Scientist: What is the target, and where does the antibody sit on it?

Colleague: It is a bacterial plasmid stabilization system protein. The modelled site spans its first strand and the following helix, neighbouring strands and helices, and its C-terminal end.

Scientist: Here is the target sequence: MRIEIKASFVKDLKTVPKDFREKITTVICTMEQASNLSNLTGIKKLKGYQNFYRIQVGAYRLGFVLEENTIVLVRFLHRKEIYRFFP

And here is the starting antibody Fv: VH: EVQLVESGGGLVKPGGSLRLSCAASGFTFSSYYMHWVRQTPEKRLEWVATIYHDGSSTYFPDSVKGRFTISRDNAKNSLYLQMNSLRAEDTAVYYCARGEMLGGLPIPRVMDVWGQGTTVTVSS VL: DIVMTQTPLSLSVTPGQPASISCKSSQRDRYPNVDPDVNWYLQKPGQSPQLLIYYADDRFSGVPDRFSGSGSGTDFTLKISRVEAEDVGVYYCMQGSDRPYTFGGGTKVEIK

Here is the predicted structure of the unmutated complex.
């Protein structure tokens, strides 16, 4: 699947510990190689929203939107913060 | 030192074709998204094309879609722009540009290194 | 297409004085709570463009701290706290929120 990145995701990474930055890189590689969302583990669709999803990465959550075959990375925040800002 | 060097510009008649090349050095070329951006005689900057690091996806504005093709050869550290059915409005300086990486993630819309440019003139 | 409108078209600045350049987009990012994807470039005379500011307010590596960016929504600003002779050139804003990626028309900065 194609990957696109929003500025908010990049800014979120500045506050994320190095080991989680390495983990998210692995998750993104898996997303690029996947043919659809069913190949991804820890995924959840956000209730009440069209095509808004999150993936669990330890204590962090990756918030993204799926548009056709493109994953748009929007936020990467601690589980305590993600739902205040995503969507 | 990171470098991008464009070549292949020249004078061409309307309806003609031209192939631009960009030689990359000083970085791991295969890890970066690459772009073509042109500067018109009026000094406006226009995005022309984007290609993914592995060549799997390409993007174009409607103004060049169907006429231009972007490609890369990661083994040769080279980026290409094939321009067909050229028009007078395609007259510009063509730059290749490298997408920025932040924390090991490609940022396809941020262009941190630009080449010197190669001039394309489309005229009768 | 998103239109990026820069003002002023040109600036003539006494060395050491501040300069301010405005860039306005015709629409905001379509996703809520998304930081702006607006970048600033400088093209010095006879050179190719160079990146100054990305994501509205992040200074690129090696760019002097007299350059700062700000803005949100549709309104963005580049400021130079003290203009130096080496800052002469044309400044462009760019949006990367939606394809096609689009540039502002440019602001020429010169020393008087």
């Amino acid at each position: 699947m194609r990957i696109e990145i929003k500025a908010s995701f990049v800014k979120d990474l500045k506050t994320v510990p190095k080991d989680f930055r390495e983990k998210i890189t692995t998750v993104i590689c898996t997303m690029e190689q996947a043919s659809n969302l069913s190949n991804l583990t820890g995924i959840k669709k956000l209730k009440g929203y069209q095509n808004f999803y999150r993936i669990q990465v330890g204590a962090y959550r990756l918030g993204f939107v799926l548009e056709e075959n493109t994953i748009v990375l929007v936020r990467f925040l601690h589980r305590k913060e993600i739902y205040r800002f995503f969507p | 030192e990171v470098q991008l060097v464009e070549s292949g510009g020249g004078l061409v008649k309307p309806g003609g074709s031209l192939r631009l090349s960009c030689a990359a050095s000083g970085f791991t070329f295969s890890s970066y998204y690459m772009h073509w951006v042109r500067q018109t005689p009026e000094k406006r900057l226009e995005w022309v094309a984007t290609i993914y690091h592995d060549g799997s996806s390409t993007y174009f504005p409607d103004s060049v879609k169907g006429r231009f093709t972007i490609s890369r050869d990661n083994a040769k550290n080279s980026l290409y722009l094939q321009m067909n059915s050229l028009r007078a409005e395609d007259t510009a300086v063509y730059y290749c540009a490298r997408g920025e990486m932040l924390g090991g993630l490609p940022i396809p819309r941020v262009m941190d290194v630009w080449g010197q440019g190669t001039t394309v003139t489309v005229s009768s | 297409d998103i239109v990026m409108t820069q003002t002023p078209l040109s600036l003539s600045v006494t060395p050491g004085q501040p300069a301010s350049i405005s860039c306005k987009s015709s629409q905001r990012d379509r996703y809520p709570n998304v930081d702006p994807d607006v970048n600033w470039y400088l093209q010095k005379p006879g050179q190719s463009p160079q990146l100054l500011i990305y994501y509205a307010d992040d200074r690129f590596s090696g760019v002097p701290d007299r350059f700062s960016g700000s803005g949100s929504g549709t309104d963005f600003t580049l400021k130079i706290s003290r203009v130096e002779a080496e800052d002469v050139g044309v400044y462009y804003c760019m949006q990367g929120s939606d394809r096609p990626y689009t540039f502002g028309g440019g602001t020429k900065v010169e020393i008087k």

Colleague: Binder residues carry a VH or VL label, and numbering runs sequentially along each chain. All structures and binding outcomes here are computed, not measured.

Scientist: What does VL Pro36→Gln do in CDR-L1?

Colleague: Predicted affinity is essentially unchanged. The proline only grazes target Ala7, and glutamine makes no lasting contact. VL Asp35 stops resting against target Lys11, at no apparent cost. The starting design stays.

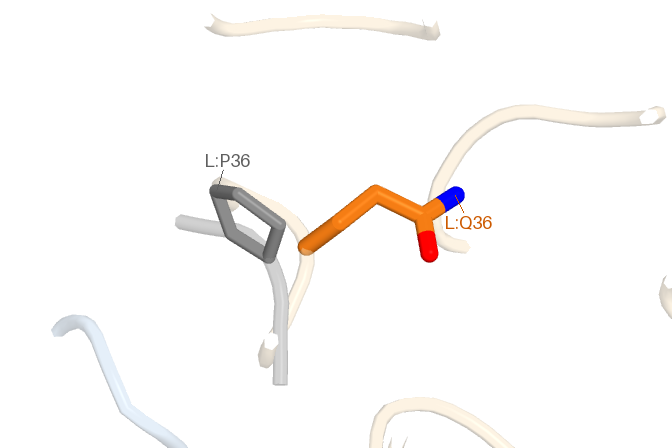
VL Pro36→Gln, with the old side chain gray and the new one orange; target residues, blue in close-ups, are too distant to appear here. These views use one predicted model apiece and draw its polar contacts as dashes; the description keeps to bonds found in a majority of the models.

Scientist: And next door, VL Asp37→Glu?

Colleague: Predicted affinity increases. Aspartate just brushes target Ala7, whereas glutamate lies against Lys6 and Ala7, forming a salt bridge with the lysine and a hydrogen bond to the alanine's backbone. The extra methylene probably brings the same charge within reach of these partners. This becomes the best design so far.

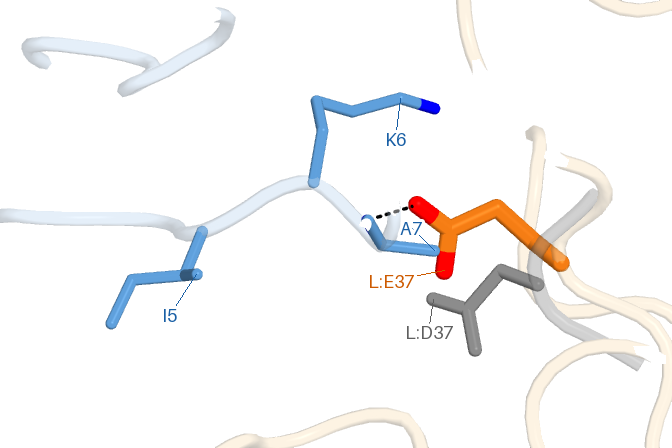
VL Asp37→Glu with target Ile5, Lys6 and Ala7.

Scientist: What about VH Pro108→Leu in CDR-H3?

Colleague: It raises predicted affinity and is carried forward. Proline has no stable contact, and leucine lightly touches target Glu4, while VH Arg109 loses its hydrogen bond to the target's Ile5 backbone. Those contacts don't explain the gain. Removing proline's backbone constraint may let the loop settle differently.

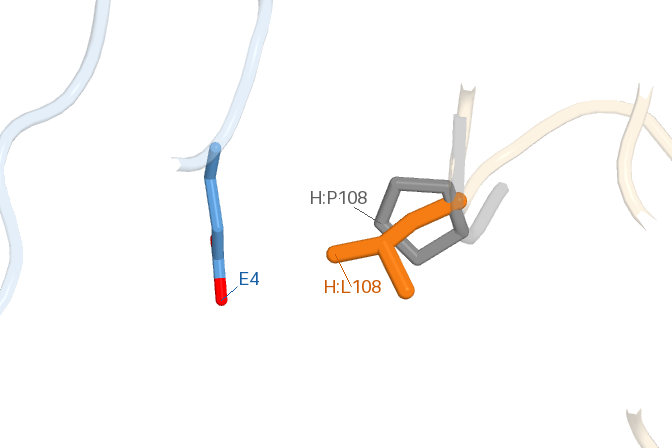
VH Pro108→Leu beside target Glu4.

Scientist: How does VL Asn33→Phe fare in CDR-L1?

Colleague: Predicted affinity decreases. The asparagine lies against target Phe85 and Pro87, hydrogen-bonding through its backbone to Arg75 and through its side chain to the Pro87 backbone. Phenylalanine meets target Phe52, Val74, Phe86 and Pro87 but gives up those bonds. The added nonpolar contact apparently doesn't compensate, so asparagine stays.

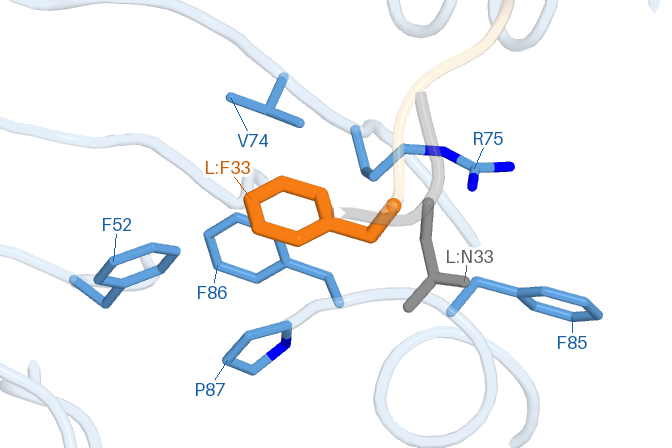
VL Asn33→Phe among target Phe52, Val74, Arg75, Phe85, Phe86 and Pro87.

Scientist: What happens with VL Pro36→Gly?

Colleague: That lowers predicted affinity. The faint contact with target Ala7 goes, and neighbouring VL Asp35 comes away from target Ala7, Ser8 and Lys11. Since glutamine is tolerated here in the starting design, the trouble may be glycine's flexibility more than the absence of proline.

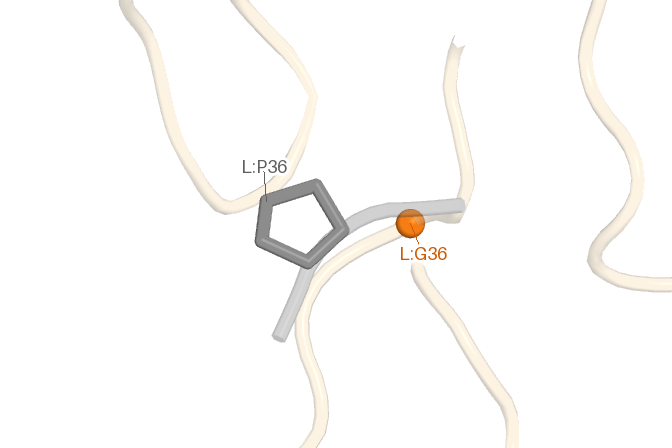
VL Pro36→Gly, with no target residue near enough to draw.

Scientist: And VL Asn33→Val?

Colleague: Predicted affinity falls sharply. Valine keeps the backbone hydrogen bond to target Arg75 and still touches Phe85, but its side chain cannot bond to the Pro87 backbone. VL Asp35 also loses target Ala7. Branching close to the backbone may suit this loop poorly, compounding the missing bond.

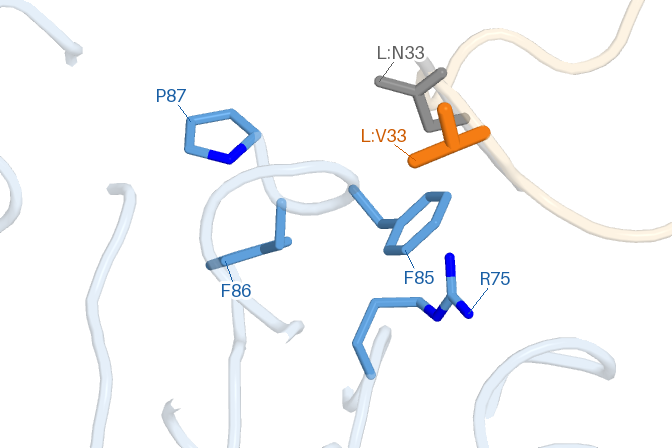
VL Asn33→Val with target Arg75, Phe85, Phe86 and Pro87.

Scientist: In the same loop, what does VL Tyr31→Asn do?

Colleague: It brings a large decrease in predicted affinity. Tyrosine rests against target Lys6, Val65 and Val72 and hydrogen-bonds to Glu67, matching a surface that is part greasy and part polar. Asparagine is probably too short to do the same, but the variant cannot be placed reliably, so its contacts are unknown.

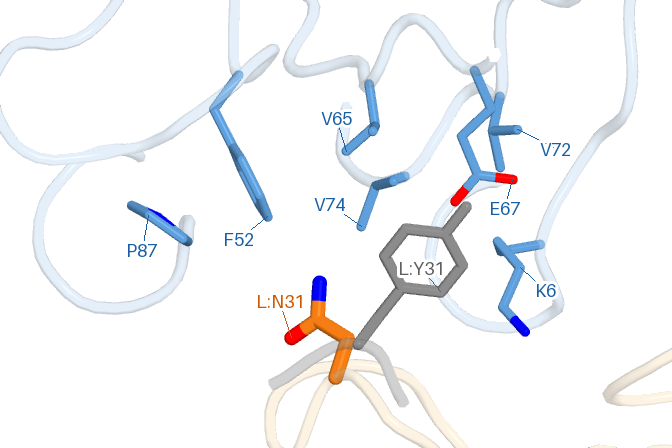
VL Tyr31→Asn laid onto the earlier design's pose, with target residues including Lys6, Val65, Glu67 and Val72.

Scientist: What about VL Tyr55→Val in CDR-L2?

Colleague: Predicted affinity goes down. Either residue touches target Ala7, Val10 and Lys11 and bonds to Lys11 through its own backbone, so the cause may be indirect. VH Arg109 loses a salt bridge with target Glu4, VL Asp35 leaves target Ala7 and Ser8, and VL Arg30 approaches the similarly charged target Lys6.

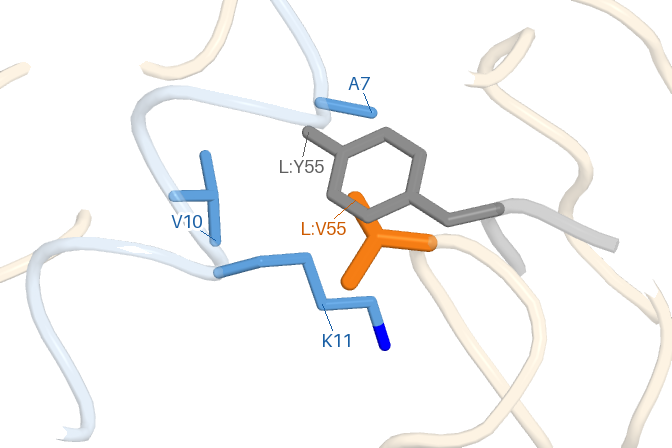
VL Tyr55→Val against target Ala7, Val10 and Lys11.

Scientist: And the adjacent framework mutation, VL Tyr54→Arg?

Colleague: The result is lower predicted affinity. Neither side chain holds a contact with the target, but VL Asp58 loses its salt bridge to target Lys11. A new positive charge plausibly disturbs the acidic patch that faces the target's lysines.

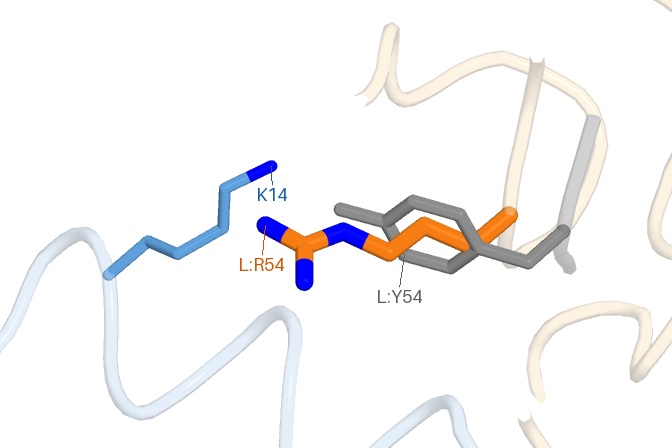
VL Tyr54→Arg near target Lys14.

Scientist: How does the trial of VL Glu37→Ile turn out?

Colleague: Predicted affinity drops steeply. Isoleucine's side chain can supply neither glutamate's salt bridge to target Lys6 nor its hydrogen bond to the Ala7 backbone. The variant's placement is too uncertain to describe, but together with the aspartate result, this suggests that both charge and reach matter.

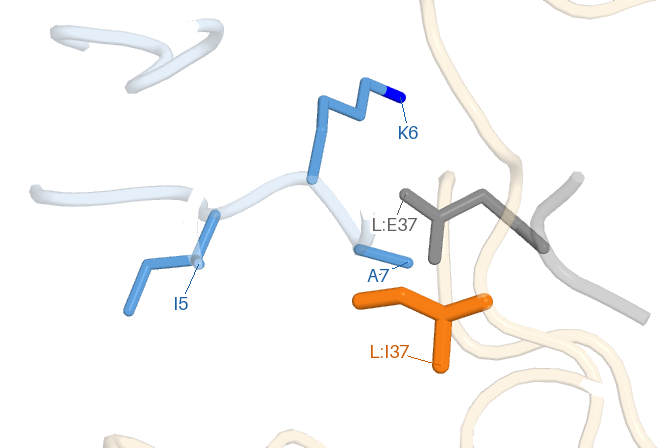
VL Glu37→Ile with target Ile5, Lys6 and Ala7.

Scientist: What does VL Asp29→Asn do in CDR-L1?

Colleague: It decreases predicted affinity. Aspartate forms a salt bridge with target Lys6, while the similarly sized but neutral asparagine finds no regular partner. That points to charge, although VH also shifts, gaining hydrogen bonds to target Glu32 and losing contacts with Ile5 and Val10.

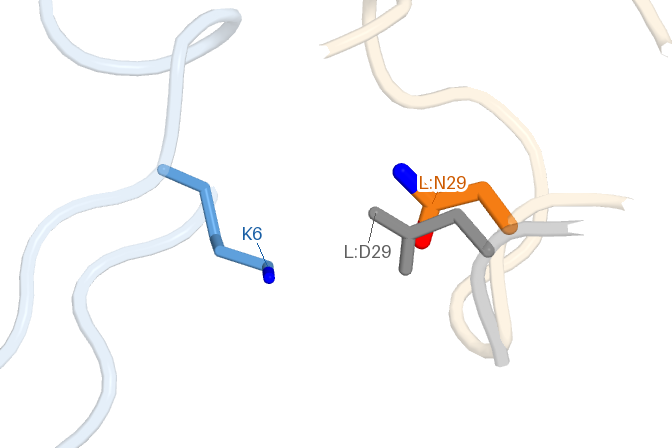
VL Asp29→Asn beside target Lys6.

Scientist: What about VH Gly103→Phe in CDR-H3?

Colleague: Predicted affinity rises. Glycine makes no sustained contact, whereas the ring lies against target Val10, Leu13, Lys14 and Arg21. It probably covers unused nonpolar surface on these helices, including the hydrocarbon stems of lysine and arginine. The mutation joins VL Glu37 and VH Leu108 in the best design so far.

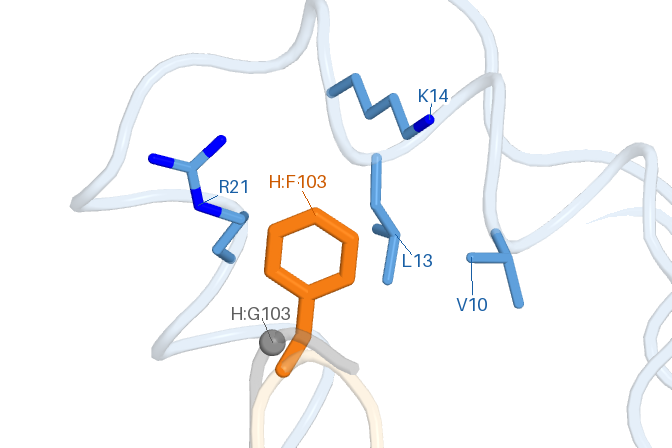
VH Gly103→Phe with target Val10, Leu13, Lys14 and Arg21.

Scientist: With lysine and arginine nearby, how does VH Phe103→Asp do?

Colleague: Predicted affinity declines. Aspartate loses the ring's contacts without forming a stable salt bridge to target Lys14 or Arg21, and VH Ile107 leaves target Ile5. The patch seems to reward nonpolar coverage over a short acid, so phenylalanine stays.

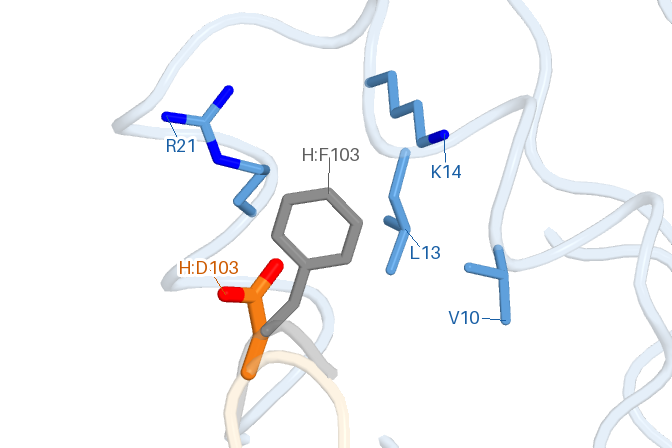
VH Phe103→Asp with target Val10, Leu13, Lys14 and Arg21.

Scientist: And VL Tyr31→Pro?

Colleague: There is a large loss of predicted affinity. Proline retains none of tyrosine's contacts with target Lys6, Val65, Glu67 and Val72, and VL Asn33 loses its backbone bond to target Arg75. The tyrosine may therefore help position the surrounding loop as well.

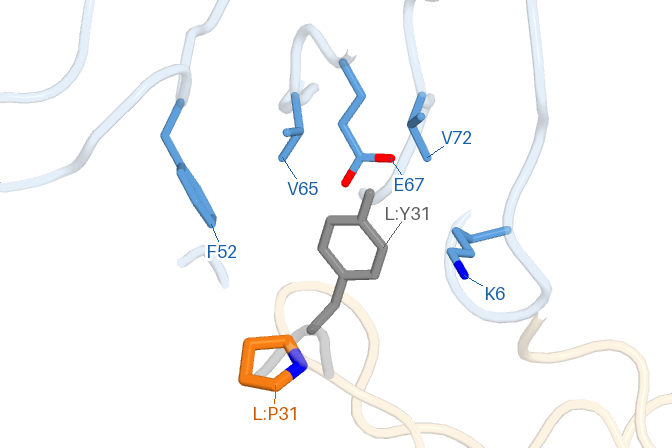
VL Tyr31→Pro with target Lys6, Phe52, Val65, Glu67 and Val72.

Scientist: What happens with VL Asn33→Gly?

Colleague: Predicted affinity decreases. In the best design so far, asparagine bonds to target Arg75 and to the backbone of Phe85 and Pro87. Glycine merely skims Arg75. Since removing the side chain also hurts, crowding alone is unlikely to explain this position's sensitivity.

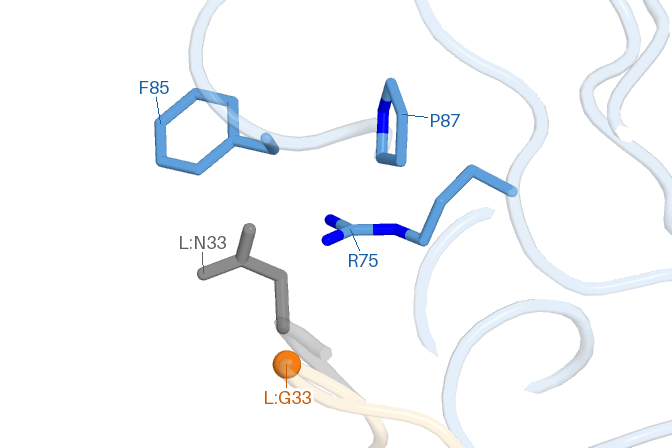
VL Asn33→Gly with target Arg75, Phe85 and Pro87.

Scientist: And its neighbour, VL Val34→Tyr?

Colleague: Predicted affinity is much lower. Valine only brushes target Ser8 and Val74, while tyrosine presses against them and Arg75. However, VL Tyr31 loses target Val72, and VH Tyr52 and VH Leu108 lose target Glu4. The bulky ring may make its own contacts by displacing others.

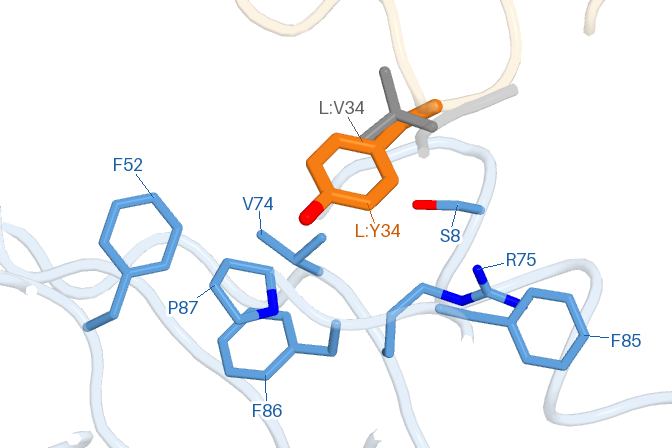
VL Val34→Tyr among target residues including Ser8, Val74 and Arg75.

Scientist: What does VH Ser57→Glu do in CDR-H2?

Colleague: It reduces predicted affinity greatly. Serine hardly reaches target Arg2, whereas glutamate lies against it and forms a salt bridge. The contacts don't account for the loss, and they show that a modelled charge pair need not mean an improvement.

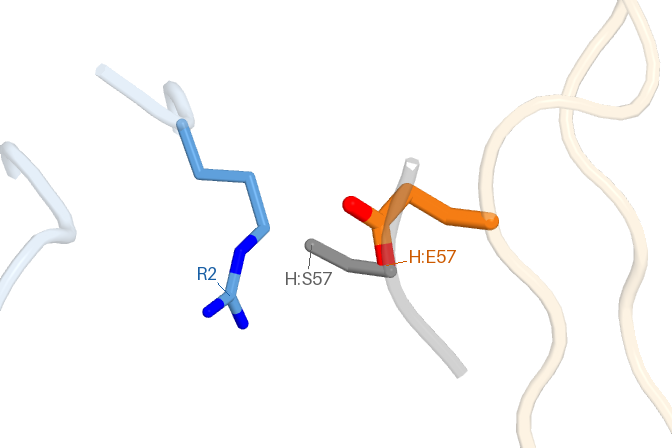
VH Ser57→Glu beside target Arg2.

Scientist: How about VL Asn33→Met?

Colleague: Predicted affinity falls. Methionine touches target Phe52 but loses asparagine's hydrogen bonds to Arg75, Phe85 and Pro87, while VH Tyr52 and VH Leu108 come away from target Glu4. Like phenylalanine, valine and glycine, it lacks the side-chain amide that seems to hold the target's C-terminal backbone.

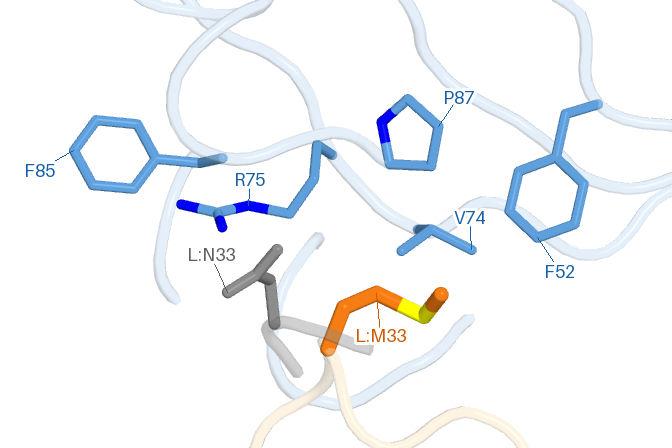
VL Asn33→Met with target Phe52, Val74, Arg75, Phe85 and Pro87.

Scientist: Which design is best overall?

Colleague: The one carrying VL Asp37→Glu + VH Pro108→Leu + VH Gly103→Phe. Its predicted affinity is far higher than the starting design's, though confidence in the modelled interface is moderate.

Its sequence is: VH: EVQLVESGGGLVKPGGSLRLSCAASGFTFSSYYMHWVRQTPEKRLEWVATIYHDGSSTYFPDSVKGRFTISRDNAKNSLYLQMNSLRAEDTAVYYCARGEMLFGLPILRVMDVWGQGTTVTVSS VL: DIVMTQTPLSLSVTPGQPASISCKSSQRDRYPNVDPEVNWYLQKPGQSPQLLIYYADDRFSGVPDRFSGSGSGTDFTLKISRVEAEDVGVYYCMQGSDRPYTFGGGTKVEIK

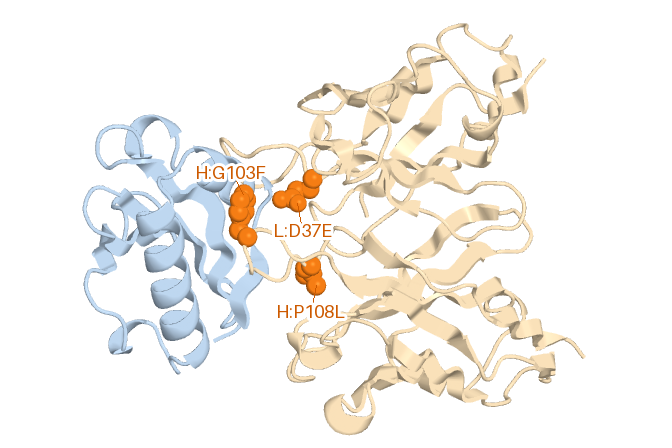
The whole final complex, with the target pale blue, the binder pale orange and the side chains that differ from the start as orange spheres.

Scientist: So what does this target want from a binder?

Colleague: The predictions favor a closely fitted CDR-L1. That means tyrosine at VL 31 against target Val65, Val72 and Glu67, asparagine at VL 33 for the C-terminal backbone, and acids at VL 29 and VL 37 around target Lys6, with glutamate's longer reach at VL 37. In the model, VL Asp57 and VL Asp58 also pair with the target's helix lysines, though no trial changes them.

In CDR-H3, they favor a large nonpolar side chain, phenylalanine, at VH 103 over target Val10 and Leu13. Leucine is preferred to proline at VH 108, for less clear reasons.

They disfavor neutralizing the acids around target Lys6 or trading the hydrogen bonds of VL Asn33 for nonpolar contact. They also argue against a bulky ring at VL 34, glycine at VL 36, arginine at VL 54, valine at VL 55, glutamate at VH 57 and aspartate at VH 103. New contacts appear most useful when they leave the existing ones in place.